The surface this nanobody covered on its target, a SpaA-like prealbumin fold domain-containing protein from Cytophagales, was part strand and part loop. The strands offered a leucine and an isoleucine among polar neighbours, while the loops beside them carried a glutamate, a methionine, a glycine and a threonine.

The target sequence was: MSFANFSFTNTDRTDDQIFNTNLKLTVLDEMGNPVEGATIKLYENEEDYNASENHIKEVFKTDKRGRVTIKDLDAEKYFVNVEKGDLNNYMTGNIVGPLENAKLNKANIIIN

The nanobody started as: EVQLVESGGGLVQAGGSLRLSCVASGIIISNNLMAWYRQPPGNERDWVATIFNENTFYADSVKGRFTVSRDNAKNTLYLQMNSLEPEDTATYYCWDQPNEIWGQGTLVTVSS

All structures and binding outcomes here were computed, and it would take experiments to confirm them. Numbering runs sequentially along each chain, with no antibody scheme applied.

In the starting model, the binder's Y37, W47, T50, W95 and Q97 gathered around the target loop from E30 to G32. The binder's L33, F52 and F57 all touched target I110, and its N55 met target T92. Each mutant was built from, and compared with, the best design so far, called the reference.

The first mutant carried T50L in CDR2, where the threonine lay against target E30 and hydrogen-bonded to its backbone. It was a poorer predicted binder than the starting design. The model could not place it with confidence, but leucine has no hydroxyl, so losing that hydrogen bond was a plausible cost.

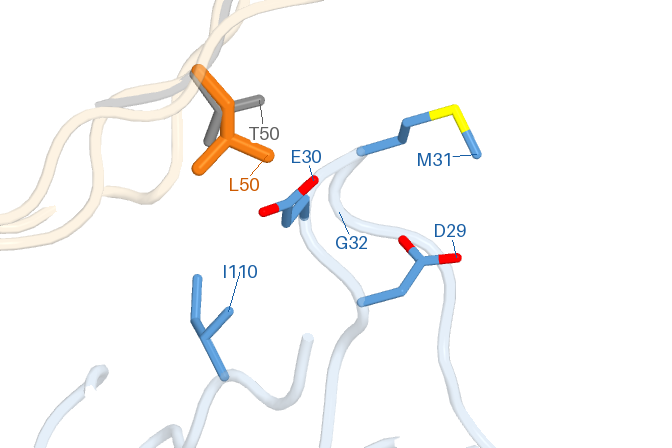
T50L overlaid on the reference pose near target E30 and M31, with the old side chain in gray, the new one in orange and target residues in blue. Here and below, any dashes link polar atoms that lie close in one sampled model; the description keeps to bonds found in a majority of the models.

N55L, also in CDR2, replaced an asparagine that touched target T92 and hydrogen-bonded to its backbone. This mutant was far more likely to bind, by the model, and became the reference. The leucine kept the contact with T92 without the hydrogen bond. Threonine has a methyl group as well as a hydroxyl, and a nonpolar partner may have fitted against it while costing less to pull out of water.

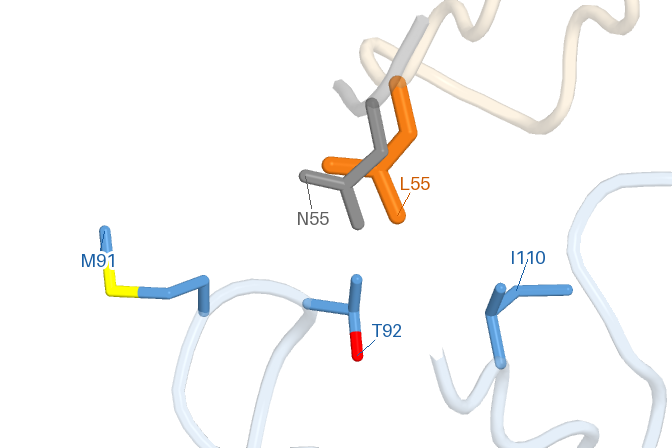
N55L beside target M91, T92 and I110.

F57L changed the CDR2 phenylalanine that spanned target E30, T92 and I110. The result was a far poorer predicted binder, with no dependable pose. Leucine is hydrophobic too, but it probably lacked the reach and flat face needed to connect two target loops and a strand.

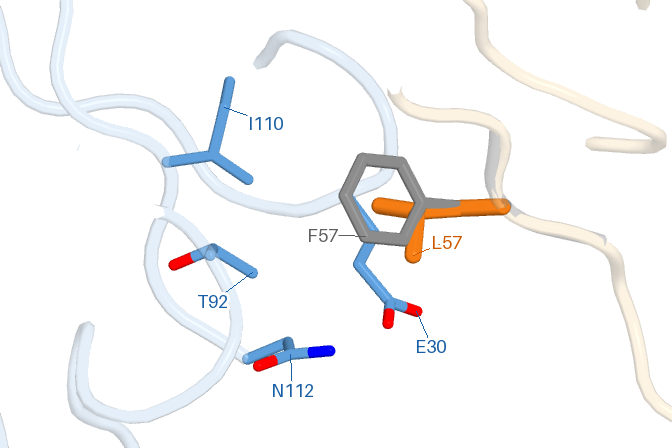
F57L overlaid on the reference pose among target E30, T92, I110 and N112.

In CDR1, L33F enlarged a leucine whose only partner in the current reference was target G32. By the model, the mutant was about as likely to bind as before, and the edit was not kept. The ring reached target L28, M31 and I110 as well as G32, while the binder's T50 stopped packing against target E30. The gain and the loss may have cancelled.

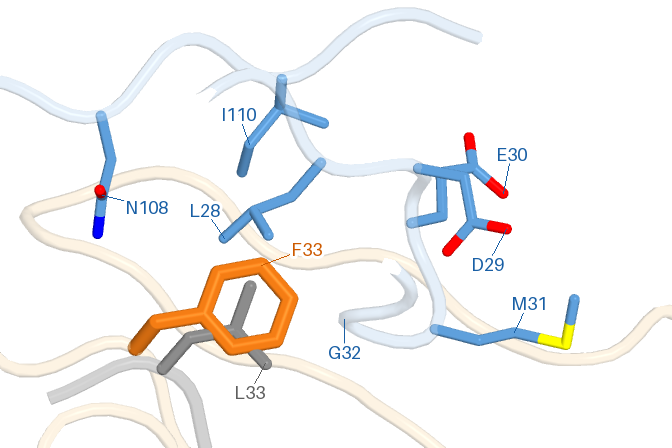
L33F with target L28, M31, G32 and I110.

T50M put methionine in place of the threonine that rested on target E30 and bonded to its backbone. This made the nanobody far less likely to bind, by the model, and left its placement uncertain. As with leucine, a larger side chain with no hydroxyl seemed ill suited to a spot so near the target's main chain.

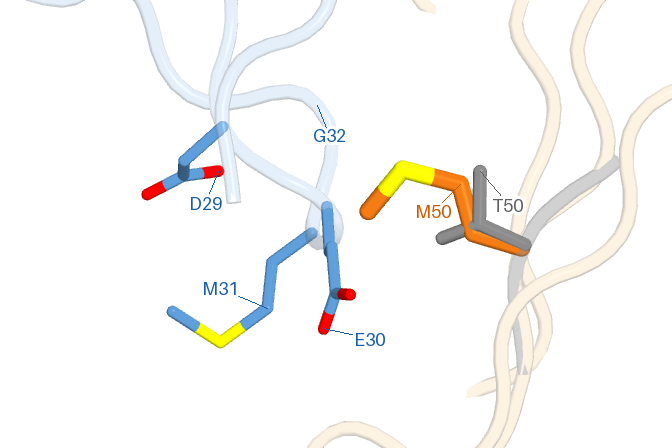
T50M overlaid on the reference pose beside target D29 through G32.

L33W/L55M changed two binder leucines, the first touching target G32 and the second target T92. The double mutant was a far poorer predicted binder. No reliable complex emerged. Tryptophan may have crowded the target loop, or the flexible methionine may have sat less well on T92, but the effects could not be separated.

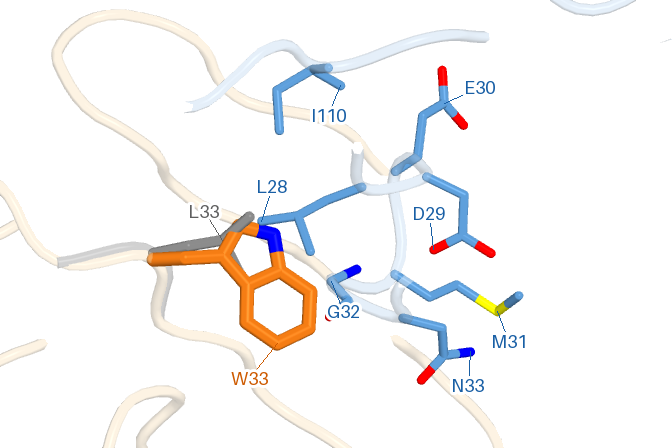
L33W overlaid on the reference pose near target L28, G32 and I110.

In CDR3, W95Q replaced the tryptophan lying against target G32. The model rated this mutant far less likely to bind and found no convincing pose for it. Glycine leaves its backbone exposed, and a broad aromatic ring can cover such a patch in a way that a slim, polar glutamine probably could not.

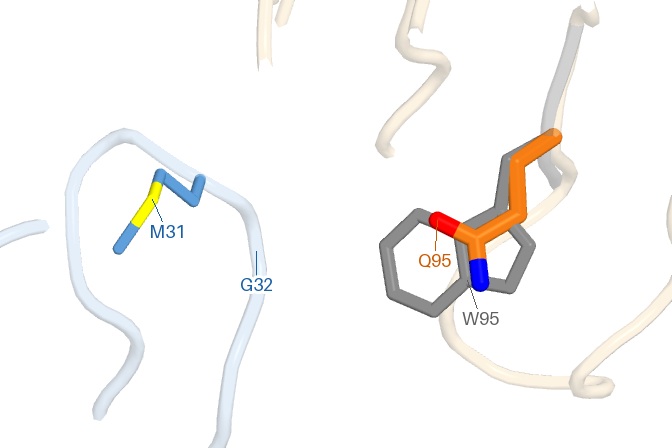
W95Q overlaid on the reference pose next to target M31 and G32.

P98E altered a CDR3 proline that had no consistent contact with the target. It gave a better predicted binder, so the reference now carried N55L/P98E. The glutamate found no steady partner in this model either, leaving the gain unexplained by contacts. Added negative charge or a freer CDR3 backbone might have contributed.

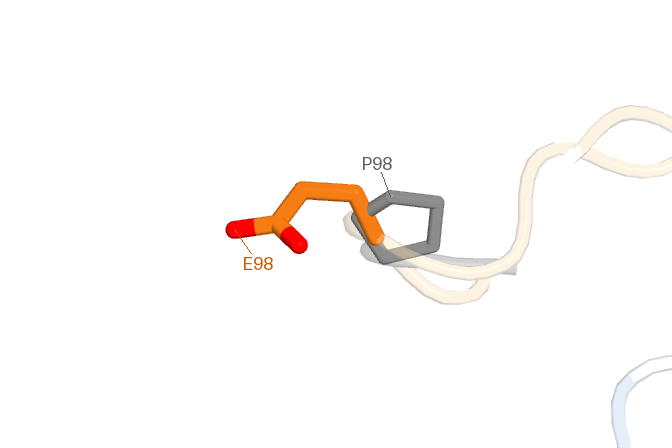
P98E, with no target residue close enough to be drawn.

L33Y/E98P put tyrosine at binder position 33, where leucine now touched target G32 and I110, and turned the glutamate, which had no steady partner, back into proline. This mutant was far less likely to bind, by the model. Its pose was uncertain. Undoing P98E presumably cost something, so the tyrosine's own share remained unclear.

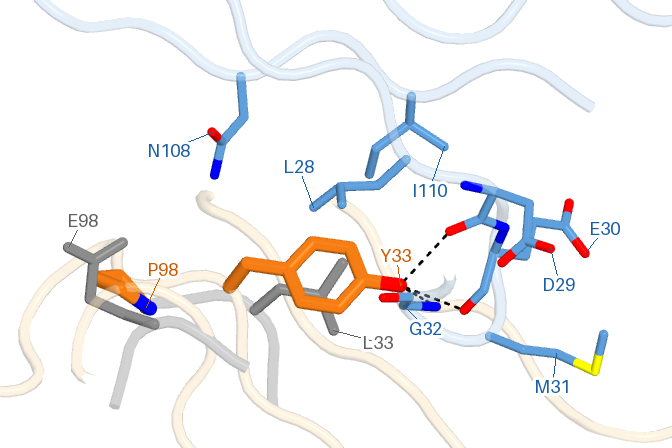
L33Y/E98P, shown with target L28, M31, G32 and I110.

L33H changed only the leucine against target G32 and I110. It proved a far poorer predicted binder, and the model could not settle on a placement. Since phenylalanine had been tolerated here, a ring as such was unlikely to be the trouble. More probably, histidine's polar nitrogens were a poor match for a largely nonpolar patch.

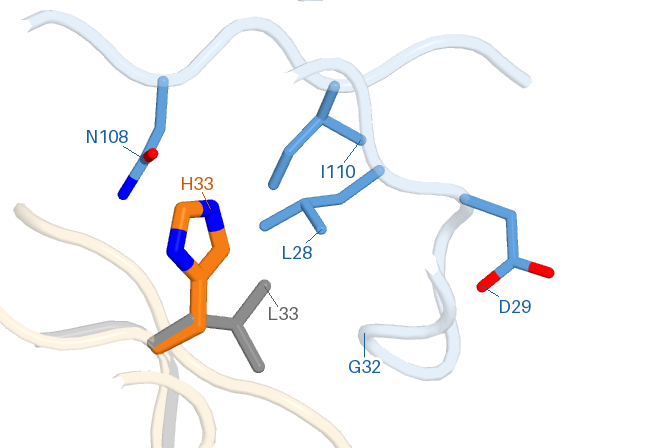
L33H overlaid on the reference pose near target L28, G32 and I110.

F52L/F57N replaced both CDR2 phenylalanines: F52 sat on target N108 and I110, and F57 on target E30, T92 and I110. Together the edits made binding far less likely, by the model, with no trustworthy pose to inspect. The earlier F57L result made loss of the ring at 57 a reasonable suspect, though this pair could not establish it.

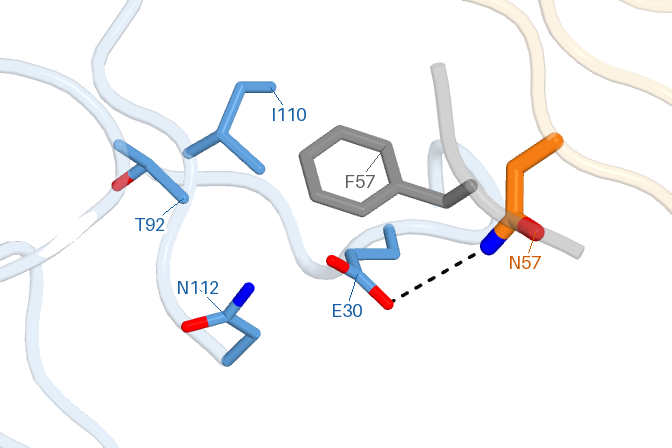
F57N among target E30, T92, I110 and N112.

F57H exchanged the ring spanning target E30, T92 and I110 for a smaller, more polar one. The mutant was a far poorer predicted binder and could not be placed reliably. With leucine and histidine both falling short, the position appeared to need phenylalanine's combination of size, flatness and hydrophobicity.

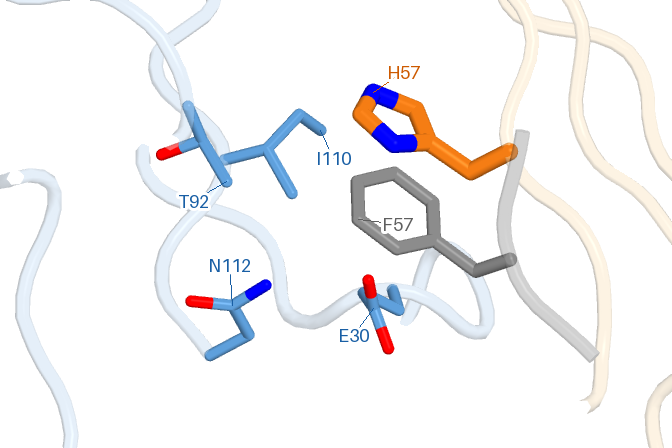
F57H beside target E30, T92, I110 and N112.

L33W/F52E edited two binder residues that shared target I110, the leucine also touching G32 and the phenylalanine N108. By the model, this pair was far less likely to bind. There was no firm pose to explain why. A charge beside isoleucine could be costly to bury, and tryptophan could be too bulky, but neither edit was tried alone.

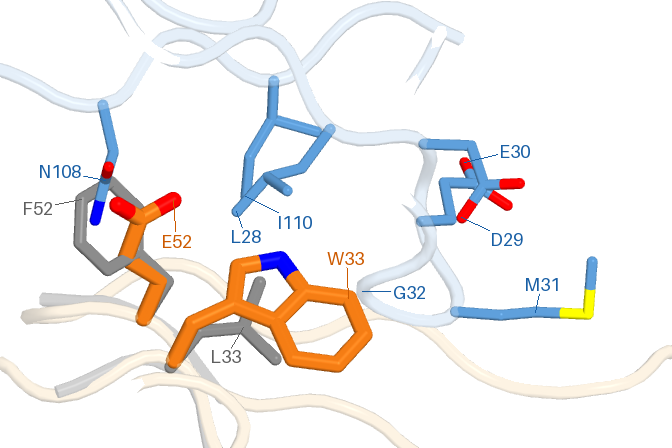
L33W/F52E overlaid on the reference pose with target L28, G32, N108 and I110.

L55S put a small polar residue where the binder's leucine leaned on target T92. It was a poorer predicted binder than the reference. The serine made no lasting contact with the target, which supported the idea that leucine's value lay in reaching T92 with a nonpolar surface.

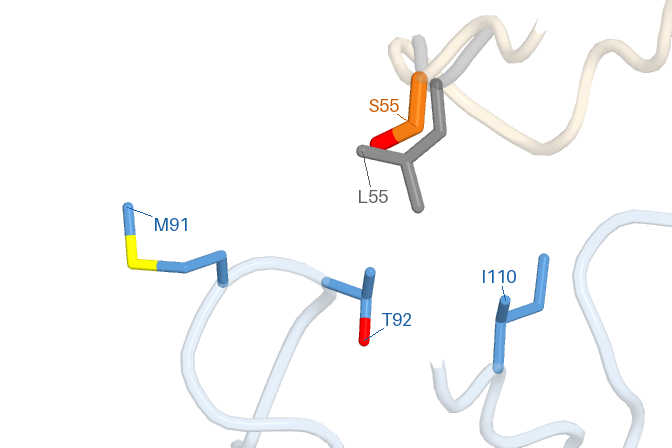
L55S near target M91, T92 and I110.

L33F/F52L traded side chains between two binder positions, the leucine on target G32 and I110 and the phenylalanine on target N108 and I110. The mutant was more likely to bind, by the model, and both edits joined N55L/P98E in the reference. F33 touched target L28, M31, G32 and I110, and L52 kept both of its predecessor's partners, although the binder's T50 again lost its packing on E30. L33F alone had made little difference in an earlier reference, so the smaller residue at 52 may have helped the new ring settle around I110. Without a mutant carrying only F52L, the credit stayed with the pair.

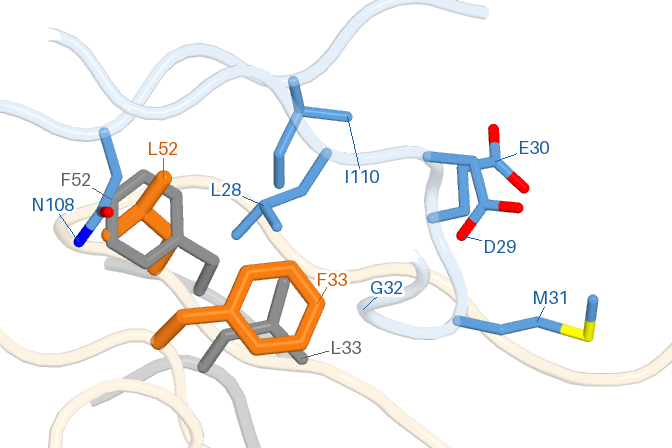
L33F/F52L against target L28, M31, G32, N108 and I110.

L52Q swapped the new leucine on target N108 and I110 for glutamine. The outcome was a far poorer predicted binder. Yet the glutamine still touched I110 and formed a hydrogen bond with N108, and the binder's Q97 gained one to N108 too. Amides already bond well to water, so these new bonds probably did not repay the loss of nonpolar cover beside I110.

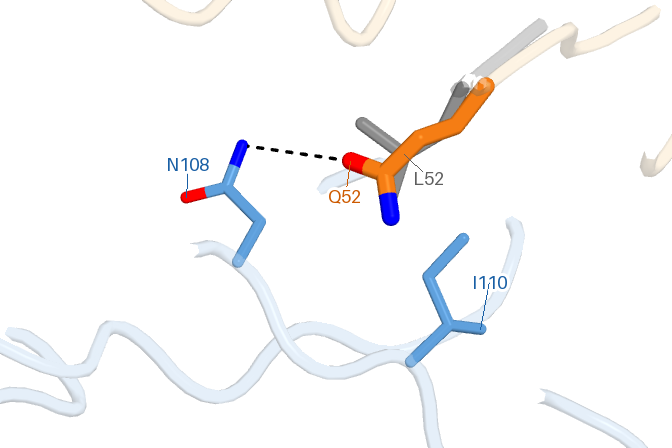
L52Q with target N108 and I110.

L55P introduced proline at the CDR2 position where leucine met target T92. The model judged it far less likely to bind. Proline only grazed T92, and because it fared worse than serine had, its rigid backbone may also have distorted the loop that held the binder's L52 and F57.

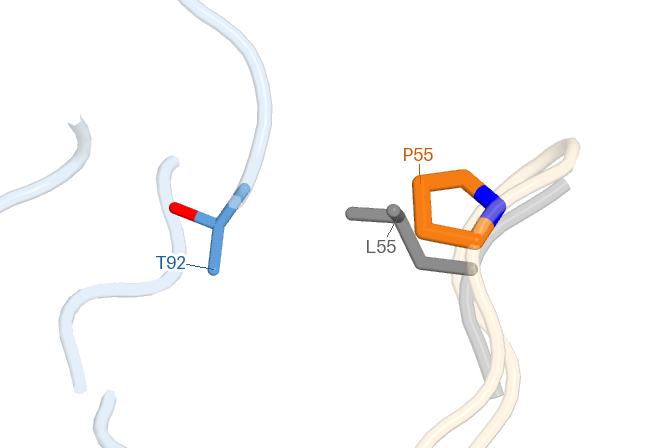
L55P beside target T92.

L52W placed a large aromatic side chain where leucine contacted target N108 and I110. This mutant was a poorer predicted binder, and the reference stood. Tryptophan touched the same two residues, so the contacts did not explain the drop. Its bulk may have been awkward with the binder's F33 and F57 also converging on I110.

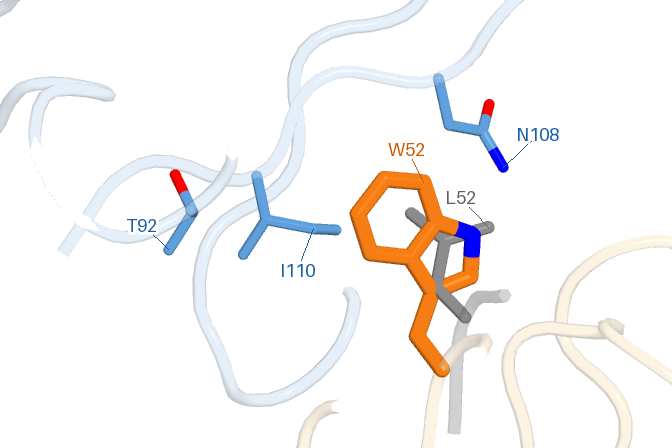
L52W near target T92, N108 and I110.

The best design overall carried L33F/F52L/N55L/P98E. It was a far better predicted binder than the starting nanobody, and its interface was modelled with confidence. In this complex the binder's Q97 rested on target L28, and its E98 formed a salt bridge with target K106. That pairing had not been a steady contact when P98E was introduced, so it offered only a possible reason for the earlier gain.

Its sequence was: EVQLVESGGGLVQAGGSLRLSCVASGIIISNNFMAWYRQPPGNERDWVATILNELTFYADSVKGRFTVSRDNAKNTLYLQMNSLEPEDTATYYCWDQENEIWGQGTLVTVSS

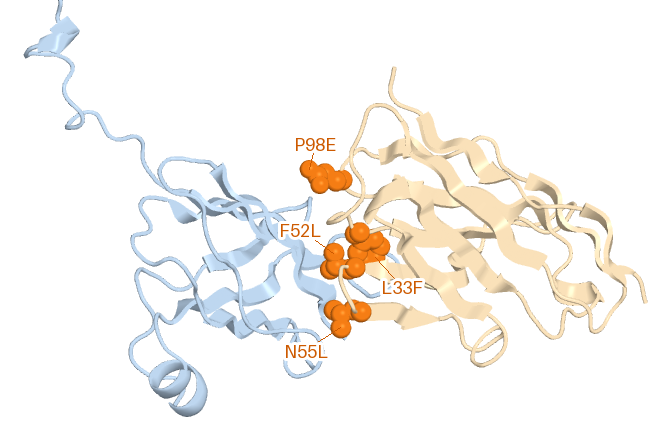
The whole final complex, with the target in pale blue, the binder in pale orange and the side chains of L33F/F52L/N55L/P98E as orange spheres.

The predictions favored well-sized nonpolar side chains over target L28, I110 and T92: phenylalanine at binder position 33 paired with leucine at 52, leucine at 55 and phenylalanine at 57. Along the target loop from E30 to G32, they favored a small hydrogen-bonding threonine at binder position 50 and a broad tryptophan at 95. The binder's framework residues Y37, bonded to the M31 backbone, and W47, against E30 and M31, also held this loop but were never varied. Glutamate was preferred to proline at binder position 98, within reach of target K106.

The changes to avoid in the binder, by the model, were larger nonpolar residues at 50, smaller or more polar ones at 57 and 95, histidine at 33, glutamine or tryptophan at 52, and serine or proline at 55. Tyrosine and tryptophan at 33 were doubtful too, though they appeared only alongside other edits. Around target I110 and T92, a close nonpolar fit did more for predicted binding than extra hydrogen bonds.